Our target is the central domain of TFIIS, transcription elongation factor S-II, from Saccharomyces cerevisiae: LRDQVLKALYDVLAKESEHPPQSILHTAKAIESEMNKVNNCDTNEAAYKARYRIIYSNVISKNNPDLKHKIANGDITPEFLATCDAKDLAPAPLKQKIEEIAKQNLYNAQGATIERS

Our starting binder is an antibody Fv, with a heavy and a light variable domain: VH: QVQLQQSGPRLVRPSQTLSLTCAISGDSVSSSISRWSWIRQSPSRGLEWLGRTLYKSKWVNDYAVSVKSRITVNPDTSRNQFTLQLNSVTPEDTALYYCARSTRGRNGEPRFYFDYWGQGTLVTVSS VL: QSALTQPASVSGSPGQSITISCTGTSSNIGEWNYVNWYQQHPDKAPKVLLYEVSKRASGVSSRFSGSKSGNTASLTISGLQAEDQADYHCSSLALYVFFVFGGGTKLTVL

Predicted starting complex, target first:
Amino acid sequence: LRDQVLKALYDVLAKESEHPPQSILHTAKAIESEMNKVNNCDTNEAAYKARYRIIYSNVISKNNPDLKHKIANGDITPEFLATCDAKDLAPAPLKQKIEEIAKQNLYNAQGATIERS
Amino acid sequence: QVQLQQSGPRLVRPSQTLSLTCAISGDSVSSSISRWSWIRQSPSRGLEWLGRTLYKSKWVNDYAVSVKSRITVNPDTSRNQFTLQLNSVTPEDTALYYCARSTRGRNGEPRFYFDYWGQGTLVTVSS
Amino acid sequence: QSALTQPASVSGSPGQSITISCTGTSSNIGEWNYVNWYQQHPDKAPKVLLYEVSKRASGVSSRFSGSKSGNTASLTISGLQAEDQADYHCSSLALYVFFVFGGGTKLTVL
């Protein structure tokens, strides 16, 4: 089951992506890993499958065409995808979450761009 | 063939906005396969990719983490050009600025190198 | 500081072969096959020489070749000519980062 989920996530994220296949594969693996960490496929298969359906249906949605690009860019994290409420992936709530993540990314980049001594 | 012609002021004061324009000939800013980037070069940092704009059913922007809070890259389809705006500049933003193109390959794969570059614009940020 | 490390300068005589290194980590060189090399003459924009480690861009002489081993990519210029005197820049990818560059290498042809 986990291999099938990983392949499905890869296929939908890679389609017409601005990122190379290796980057998409890494991202898909990270998402699947977080899904299994939150809802273990062997001991909580129903919740694992439910999480997969939430992620997959929103990624392919015509109403949210930016979602997969934001996932591939790291603007939306695997941890968020593994735990968020389905409503948080709608365009308006998602825009707010992306802005929150961008503020954190700026903070990290200011630290990350400081030369180590 | 494809040519990128840059314009904009060469001196900007600290805290102001740096604004540059790249005019395109031989291609369209709204091409579905072309990606339009700004890259800068300084002695201390070398080459540094800043961001891009591209058209894919809608306009998409990607920005380097280091400048994401201050940068905007805008297309202008009526003039076939794209612009860089970098807000709240400091002397560390002094650099030679280039616009550049990258494309998708024949199979639709993204490519990660720049095949055409503008002539460069040296922008000095000082009081 | 650049994400990728290049020597500041290298030199060679006409006819010799020289190699310019570009060293990163597993996360930006070792795991990736998207290393590019650019040549830049004084007062000119960079020009792509190689992409995807070893593929030559259109019109680029076969004297330019590229390779990668572990976390180090290399540009080799054989049959060095006076017009090869320029700055050389490497670039690569990293996760969520489209374009990282080396600090550049000045090649002097003696």

Residues are numbered sequentially along each chain, not by an antibody convention. The structures and the effect of every mutation are inferred by computer prediction, not measured.

Let's begin with the site. A loop on the target presents E18, H19 and P20: an acid followed by two rings. Heavy R35, K56 and R104 form salt bridges with the acid, while heavy F112 and light Y34, L93 and F98 gather around the rings. The light chain continues along the helix carrying target Q22, S23 and H26. Nearby, heavy CDR-H2 and the adjoining framework meet target D66, H69, N73 and D75. We compare each variant with the current lead, which for now is the starting design.

We open with light N33H, in CDR-L1, which is predicted to bind more weakly. The asparagine only grazes target Q22, and the histidine variant yields no reliable model of the complex. So faint a contact hardly explains the loss, though the asparagine may help shape its own loop.

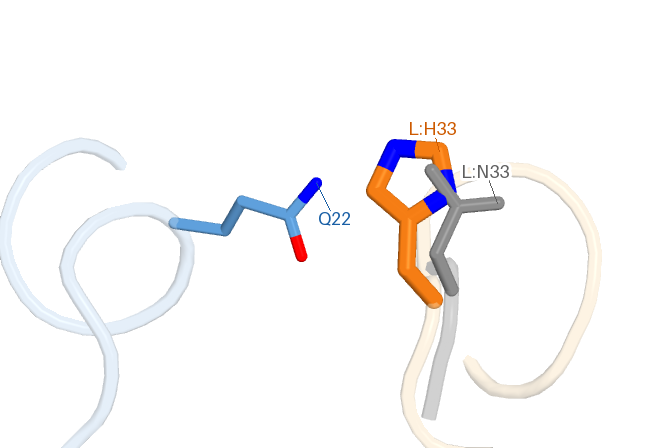
Light N33H near target Q22, with the old side chain in gray, the new one in orange and the target's residues in blue. These views use one predicted model apiece and draw its polar contacts as dashes; the text counts only contacts that most of the models share.

Light E31N + Y34F leaves predicted binding about the same. Position 31 goes from brushing target Q22 to making a backbone hydrogen bond with it, and the phenylalanine rests on target P20 just as the tyrosine does. That suggests the ring can do this job without its hydroxyl. Neither mutation is kept.

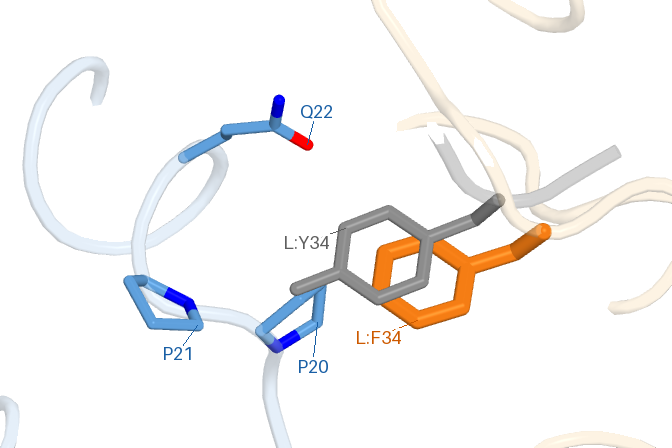
Light Y34F beside target P20, P21 and Q22.

In CDR-L3, light F98H also makes no real difference to predicted binding, and we leave it behind. The phenylalanine lies against target E18 and H19, whereas the more polar histidine hydrogen-bonds to target N73. One kind of contact plausibly makes up for the other.

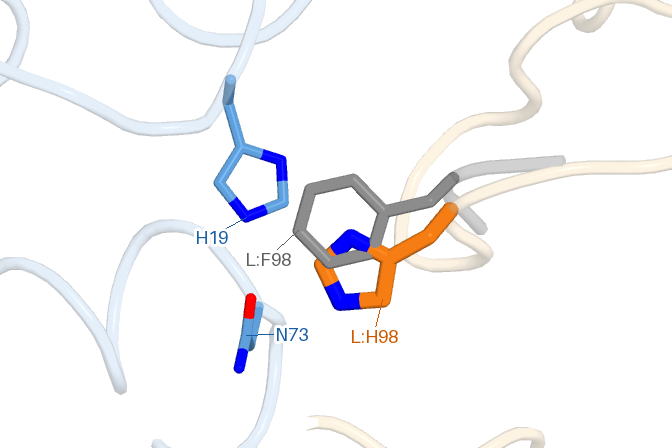
Light F98H with target H19 and N73, the old binder overlaid on the new pose.

Now we cross to CDR-H3, where heavy R104H is predicted to bind far more weakly. The arginine pairs with target E18 and hydrogen-bonds to the backbone of target S17. Histidine is shorter and mostly uncharged, so it probably cannot stand in, although its modelled complex is too uncertain for us to check.

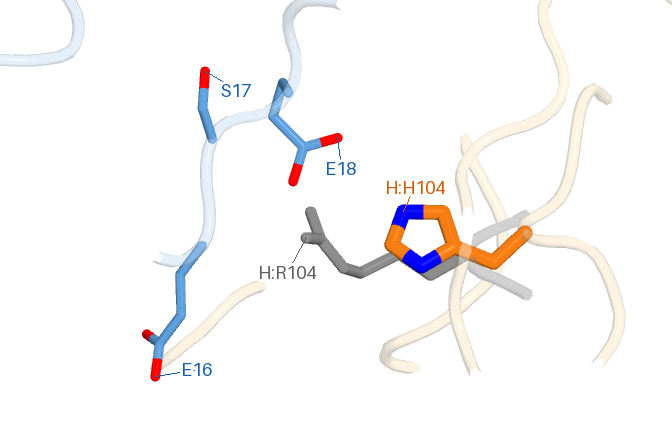
Heavy R104H near target E16, S17 and E18.

With light W32Y, the prediction is that the antibody binds more weakly. The tryptophan, in CDR-L1, covers target Q22 and S23. The tyrosine variant cannot be placed on the target with confidence, so the contacts leave the cause open. The starting design remains the current lead.

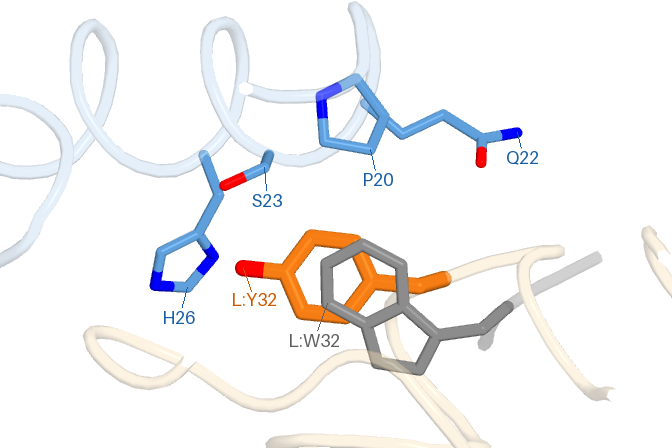
Light W32Y facing target P20, Q22, S23 and H26.

Heavy P110V, in CDR-H3, is predicted to bind more weakly, though with some doubt, and is not kept. Valine sits against target E18 as proline does. Around it, heavy R104 loses its hydrogen bond to target S17 and heavy K56 its packing with target E16, while the light chain picks up backbone hydrogen bonds. Perhaps valine unsettles the loop without covering any more of the target.

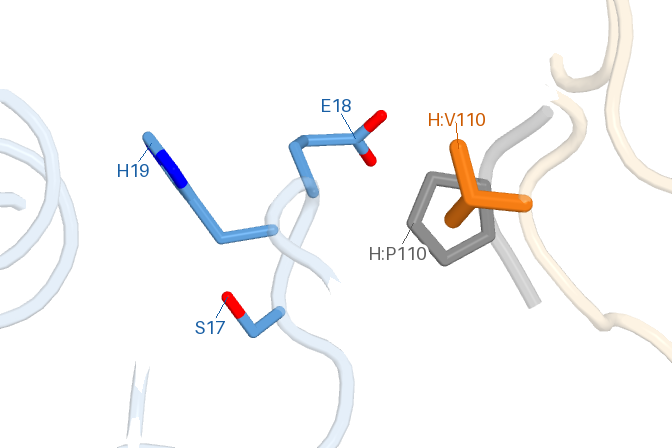
Heavy P110V alongside target S17, E18 and H19.

Next comes heavy K56H + F112W, with predicted binding essentially unchanged. Histidine replaces the lysine's salt bridge to target E18 with a hydrogen bond and packing, and lets go of target E16. Tryptophan covers target H19 and P20, as the phenylalanine does. The binder shifts, so that heavy R52 reaches the backbone of target E18 while heavy K58 leaves target D66. Gains and losses seem to cancel, and the current lead stays.

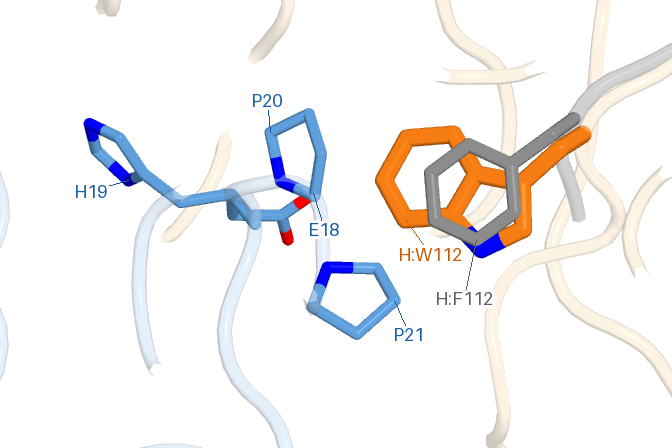
Heavy F112W with target E18 through P21, the old binder overlaid on the new pose.

Light W32M is predicted to bind about as tightly as the current lead and is not adopted. Where the tryptophan meets target Q22 and S23, methionine meets P20 and Q22. A flexible, nonpolar side chain can apparently serve on this surface.

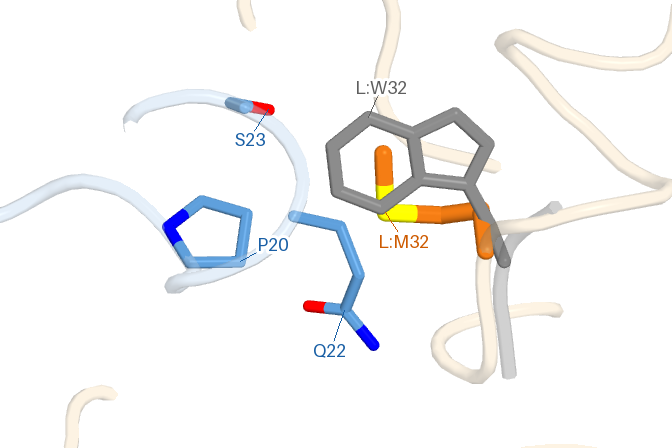
Light W32M with target P20, Q22 and S23, the old binder overlaid on the new pose.

For heavy K58R + P110W, predicted binding again holds level. The arginine preserves the salt bridge to target D66 and adds packing and a hydrogen bond at target P65. The tryptophan extends the proline's contact with target E18 across H19, P20 and P21. But heavy R104 loses its hold on target S17 and E18, which may offset the added surface. We carry neither mutation forward.

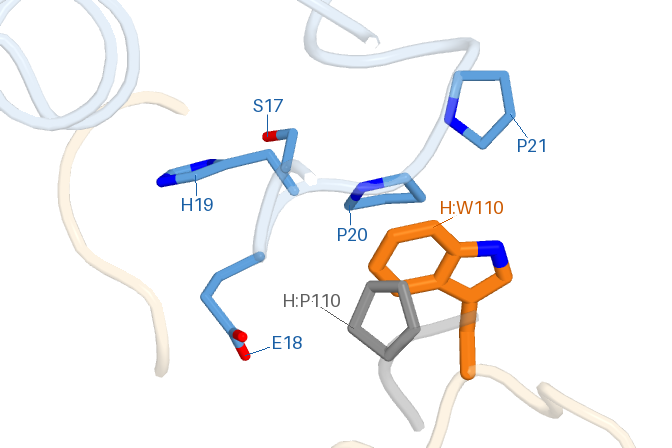
Heavy P110W along target S17 through P21.

Heavy F112V is predicted to bind much more weakly. In the current lead, this CDR-H3 phenylalanine lies against target H19 and P20, and flat aromatic faces are good partners for both kinds of ring. We have no trustworthy structure with valine, but it is probably too short to fill that space.

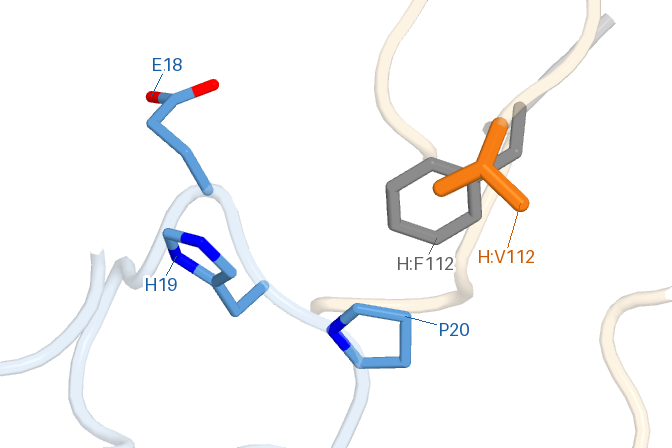
Heavy F112V near target E18, H19 and P20.

The pair heavy R35N + L54R is also predicted to bind far more weakly. Both original residues meet target E18, the CDR-H1 arginine through a salt bridge and the CDR-H2 leucine through packing. No dependable complex emerges after the change. An arginine at a new position apparently does not replace that arrangement, though we cannot divide the blame between the mutations.

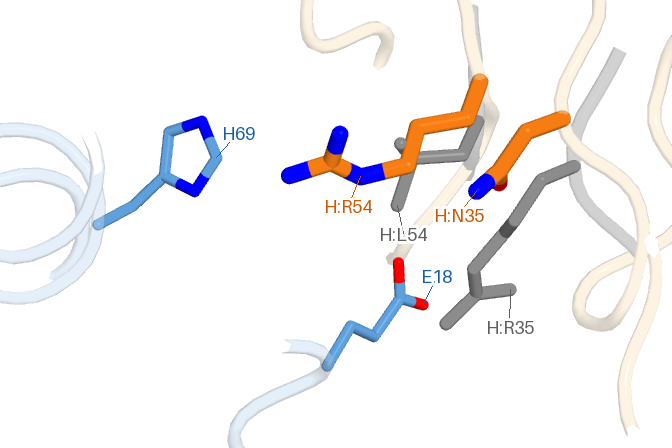
Heavy R35N + L54R with target E18 and H69.

Returning to CDR-H3, heavy R104S is predicted to bind more weakly, though the drop is smaller than with histidine. Serine has neither the charge nor the reach that arginine brings to target E18 and S17, and its complex is uncertain. Losing those properties could explain both results at this position, but not why histidine costs more.

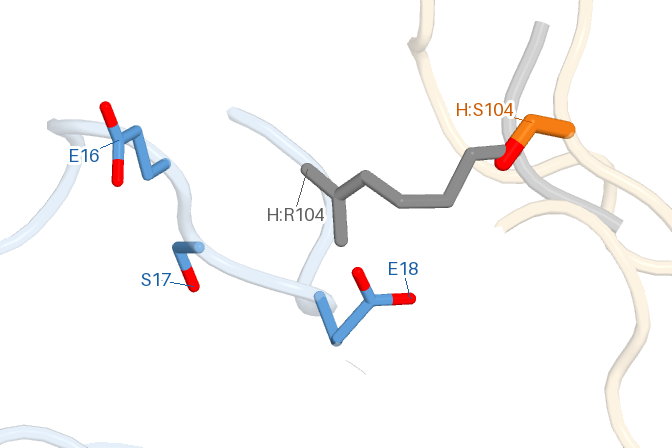
Heavy R104S near target E16, S17 and E18.

Combine heavy F112V + light F98Y, and the antibody is expected to bind far more weakly. Between them, the two phenylalanines cover target E18, H19 and P20, and their replacements give no convincing pose. Since the valine alone causes a large loss, we learn little about the tyrosine, except that it offers no rescue.

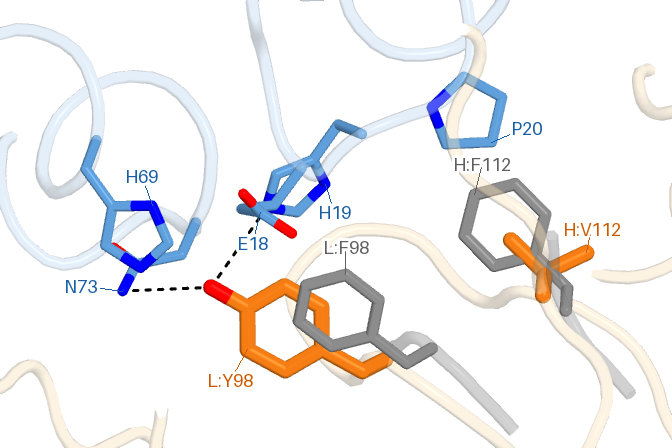
Heavy F112V + light F98Y with target E18, H19, P20, H69 and N73.

Light W32L brings no appreciable change in predicted binding, so the starting design still leads. Leucine keeps the tryptophan's contact with target Q22 and drops the one with S23. As with methionine, nonpolar bulk seems to be an adequate substitute.

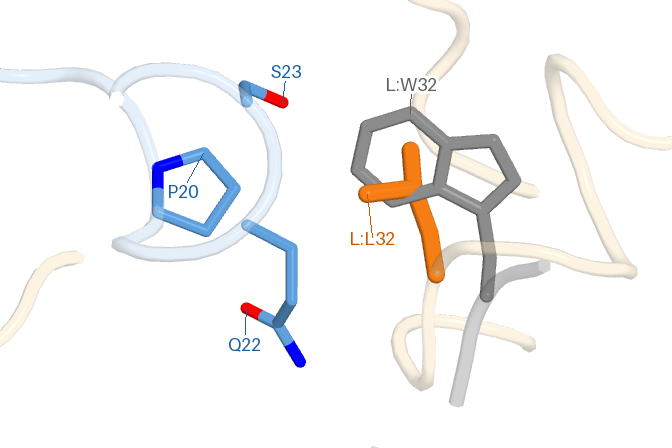
Light W32L facing target P20, Q22 and S23.

Over in CDR-H2, heavy V60Y is predicted to bind far more tightly. Valine and tyrosine both touch target H69, but the aromatic ring presumably offers the histidine a broader face. Other contacts adjust too: heavy K58 moves its packing from target D66 to P65, light L95 reaches target S23, and light Y96 hydrogen-bonds to target T27. The benefit may therefore include better seating of both chains. This variant becomes the current lead.

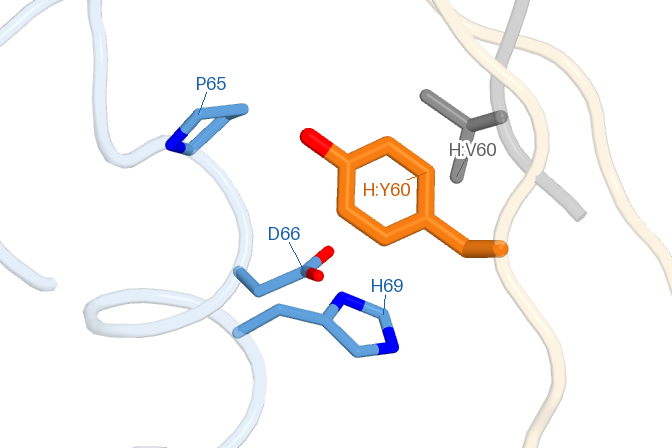
Heavy V60Y with target P65, D66 and H69.

On that background, heavy P110L + light W32Y is predicted to bind more tightly. Leucine spreads over target E18, H19 and P20, where proline meets only E18. Tyrosine keeps the packing that the tryptophan now makes with target P20, Q22 and S23, and adds a hydrogen bond to S23. Remember that light W32Y alone weakens predicted binding in the starting design. The leucine may be responsible here, or the tyrosine may suit its new surroundings; no variant separates these possibilities. Both join the current lead.

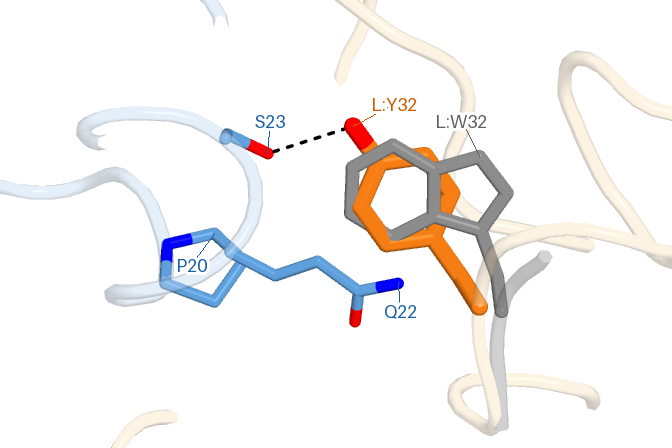
Light W32Y with target P20, Q22 and S23, the old binder overlaid on the new pose.

Adding light L93Y, in CDR-L3, gives a variant predicted to bind more tightly again. The leucine touches only target P20. Tyrosine keeps that contact, extends to target S23, and hydrogen-bonds to both H19 and S23, although light Y32 gives up its own bond to that serine. A ring with a polar tip seems well matched to a proline flanked by polar side chains. We carry this mutation forward.

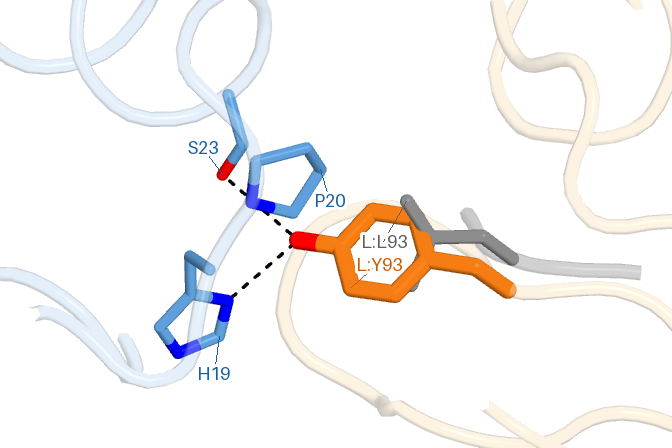
Light L93Y with target H19, P20 and S23.

Heavy K58R + light E31G is predicted, tentatively, to bind more weakly, and the current lead stands. Arginine simply repeats the lysine's contacts with target P65 and D66, while glycine gives up most of the packing that the glutamate now makes with target Q22. Heavy R104 also loses its hydrogen bond to target S17. Either loss could matter, but we cannot assign the result to one mutation.

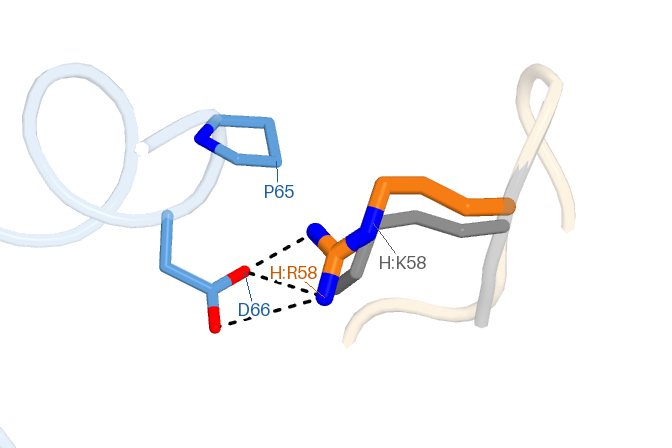
Heavy K58R beside target P65 and D66.

With light L95T, predicted binding is about the same, and the mutation is not kept. Threonine meets target S23 and H26, as this CDR-L3 leucine does. The binder shifts, with light Y96 and F98 leaving target N73 and heavy W59 finding target N105, in what looks like an even trade.

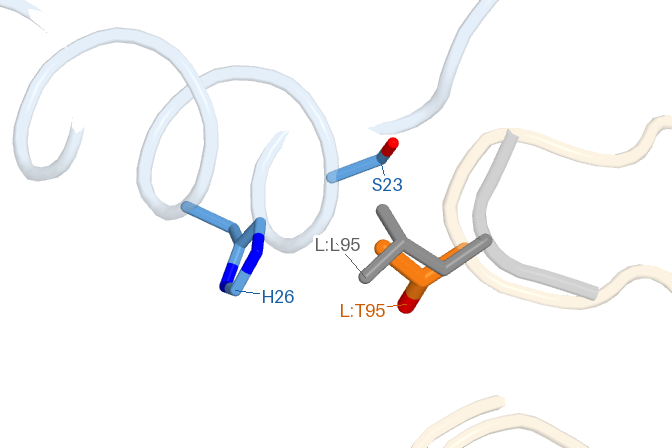
Light L95T with target S23 and H26, the old binder overlaid on the new pose.

The best design overall, then, carries heavy V60Y + P110L and light W32Y + L93Y: VH: QVQLQQSGPRLVRPSQTLSLTCAISGDSVSSSISRWSWIRQSPSRGLEWLGRTLYKSKWYNDYAVSVKSRITVNPDTSRNQFTLQLNSVTPEDTALYYCARSTRGRNGELRFYFDYWGQGTLVTVSS VL: QSALTQPASVSGSPGQSITISCTGTSSNIGEYNYVNWYQQHPDKAPKVLLYEVSKRASGVSSRFSGSKSGNTASLTISGLQAEDQADYHCSSYALYVFFVFGGGTKLTVL

Its interface is modelled with confidence, and it is predicted to bind far more tightly than the starting design.

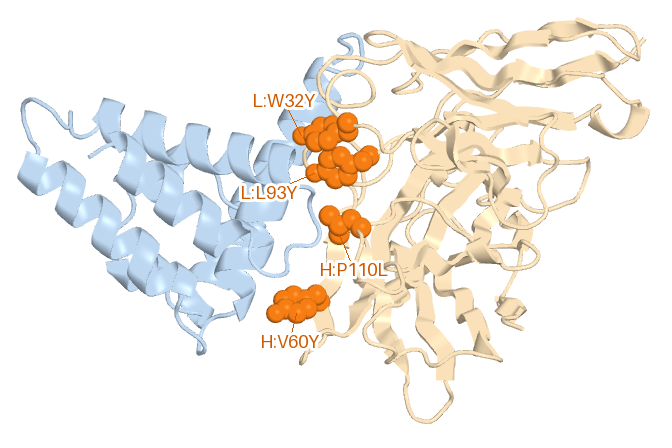
The whole final complex, with the target in pale blue, the binder in pale orange and the side chains that differ from the start as orange spheres.

So what does this target want from a binder? Around target E18, the predictions favor long, positively charged side chains, here heavy R35, R52, K56 and R104, with nonpolar heavy L54 alongside. Over target P20 they favor an aromatic ring at heavy 112, and a tyrosine at light 93 that can also hydrogen-bond to target H19 and S23. Leucine at heavy 110 and tyrosine at light 32 are favored as a pair. Against target H69 they favor tyrosine at heavy 60, the largest predicted gain, with heavy D62 supplying hydrogen bonds nearby and heavy K58 and K68 pairing with target D66 and D75.

There appears to be more freedom at light 34, 95 and 98, and at heavy 56, where some replacements leave predicted binding level. The predictions argue against trading heavy R104 for a shorter, neutral residue, shrinking heavy F112 to valine, replacing heavy R35 and L54 together, or putting histidine at light 33. Above all, they favor keeping positive charge around the target's glutamate while meeting its histidine and proline rings with broad side chains.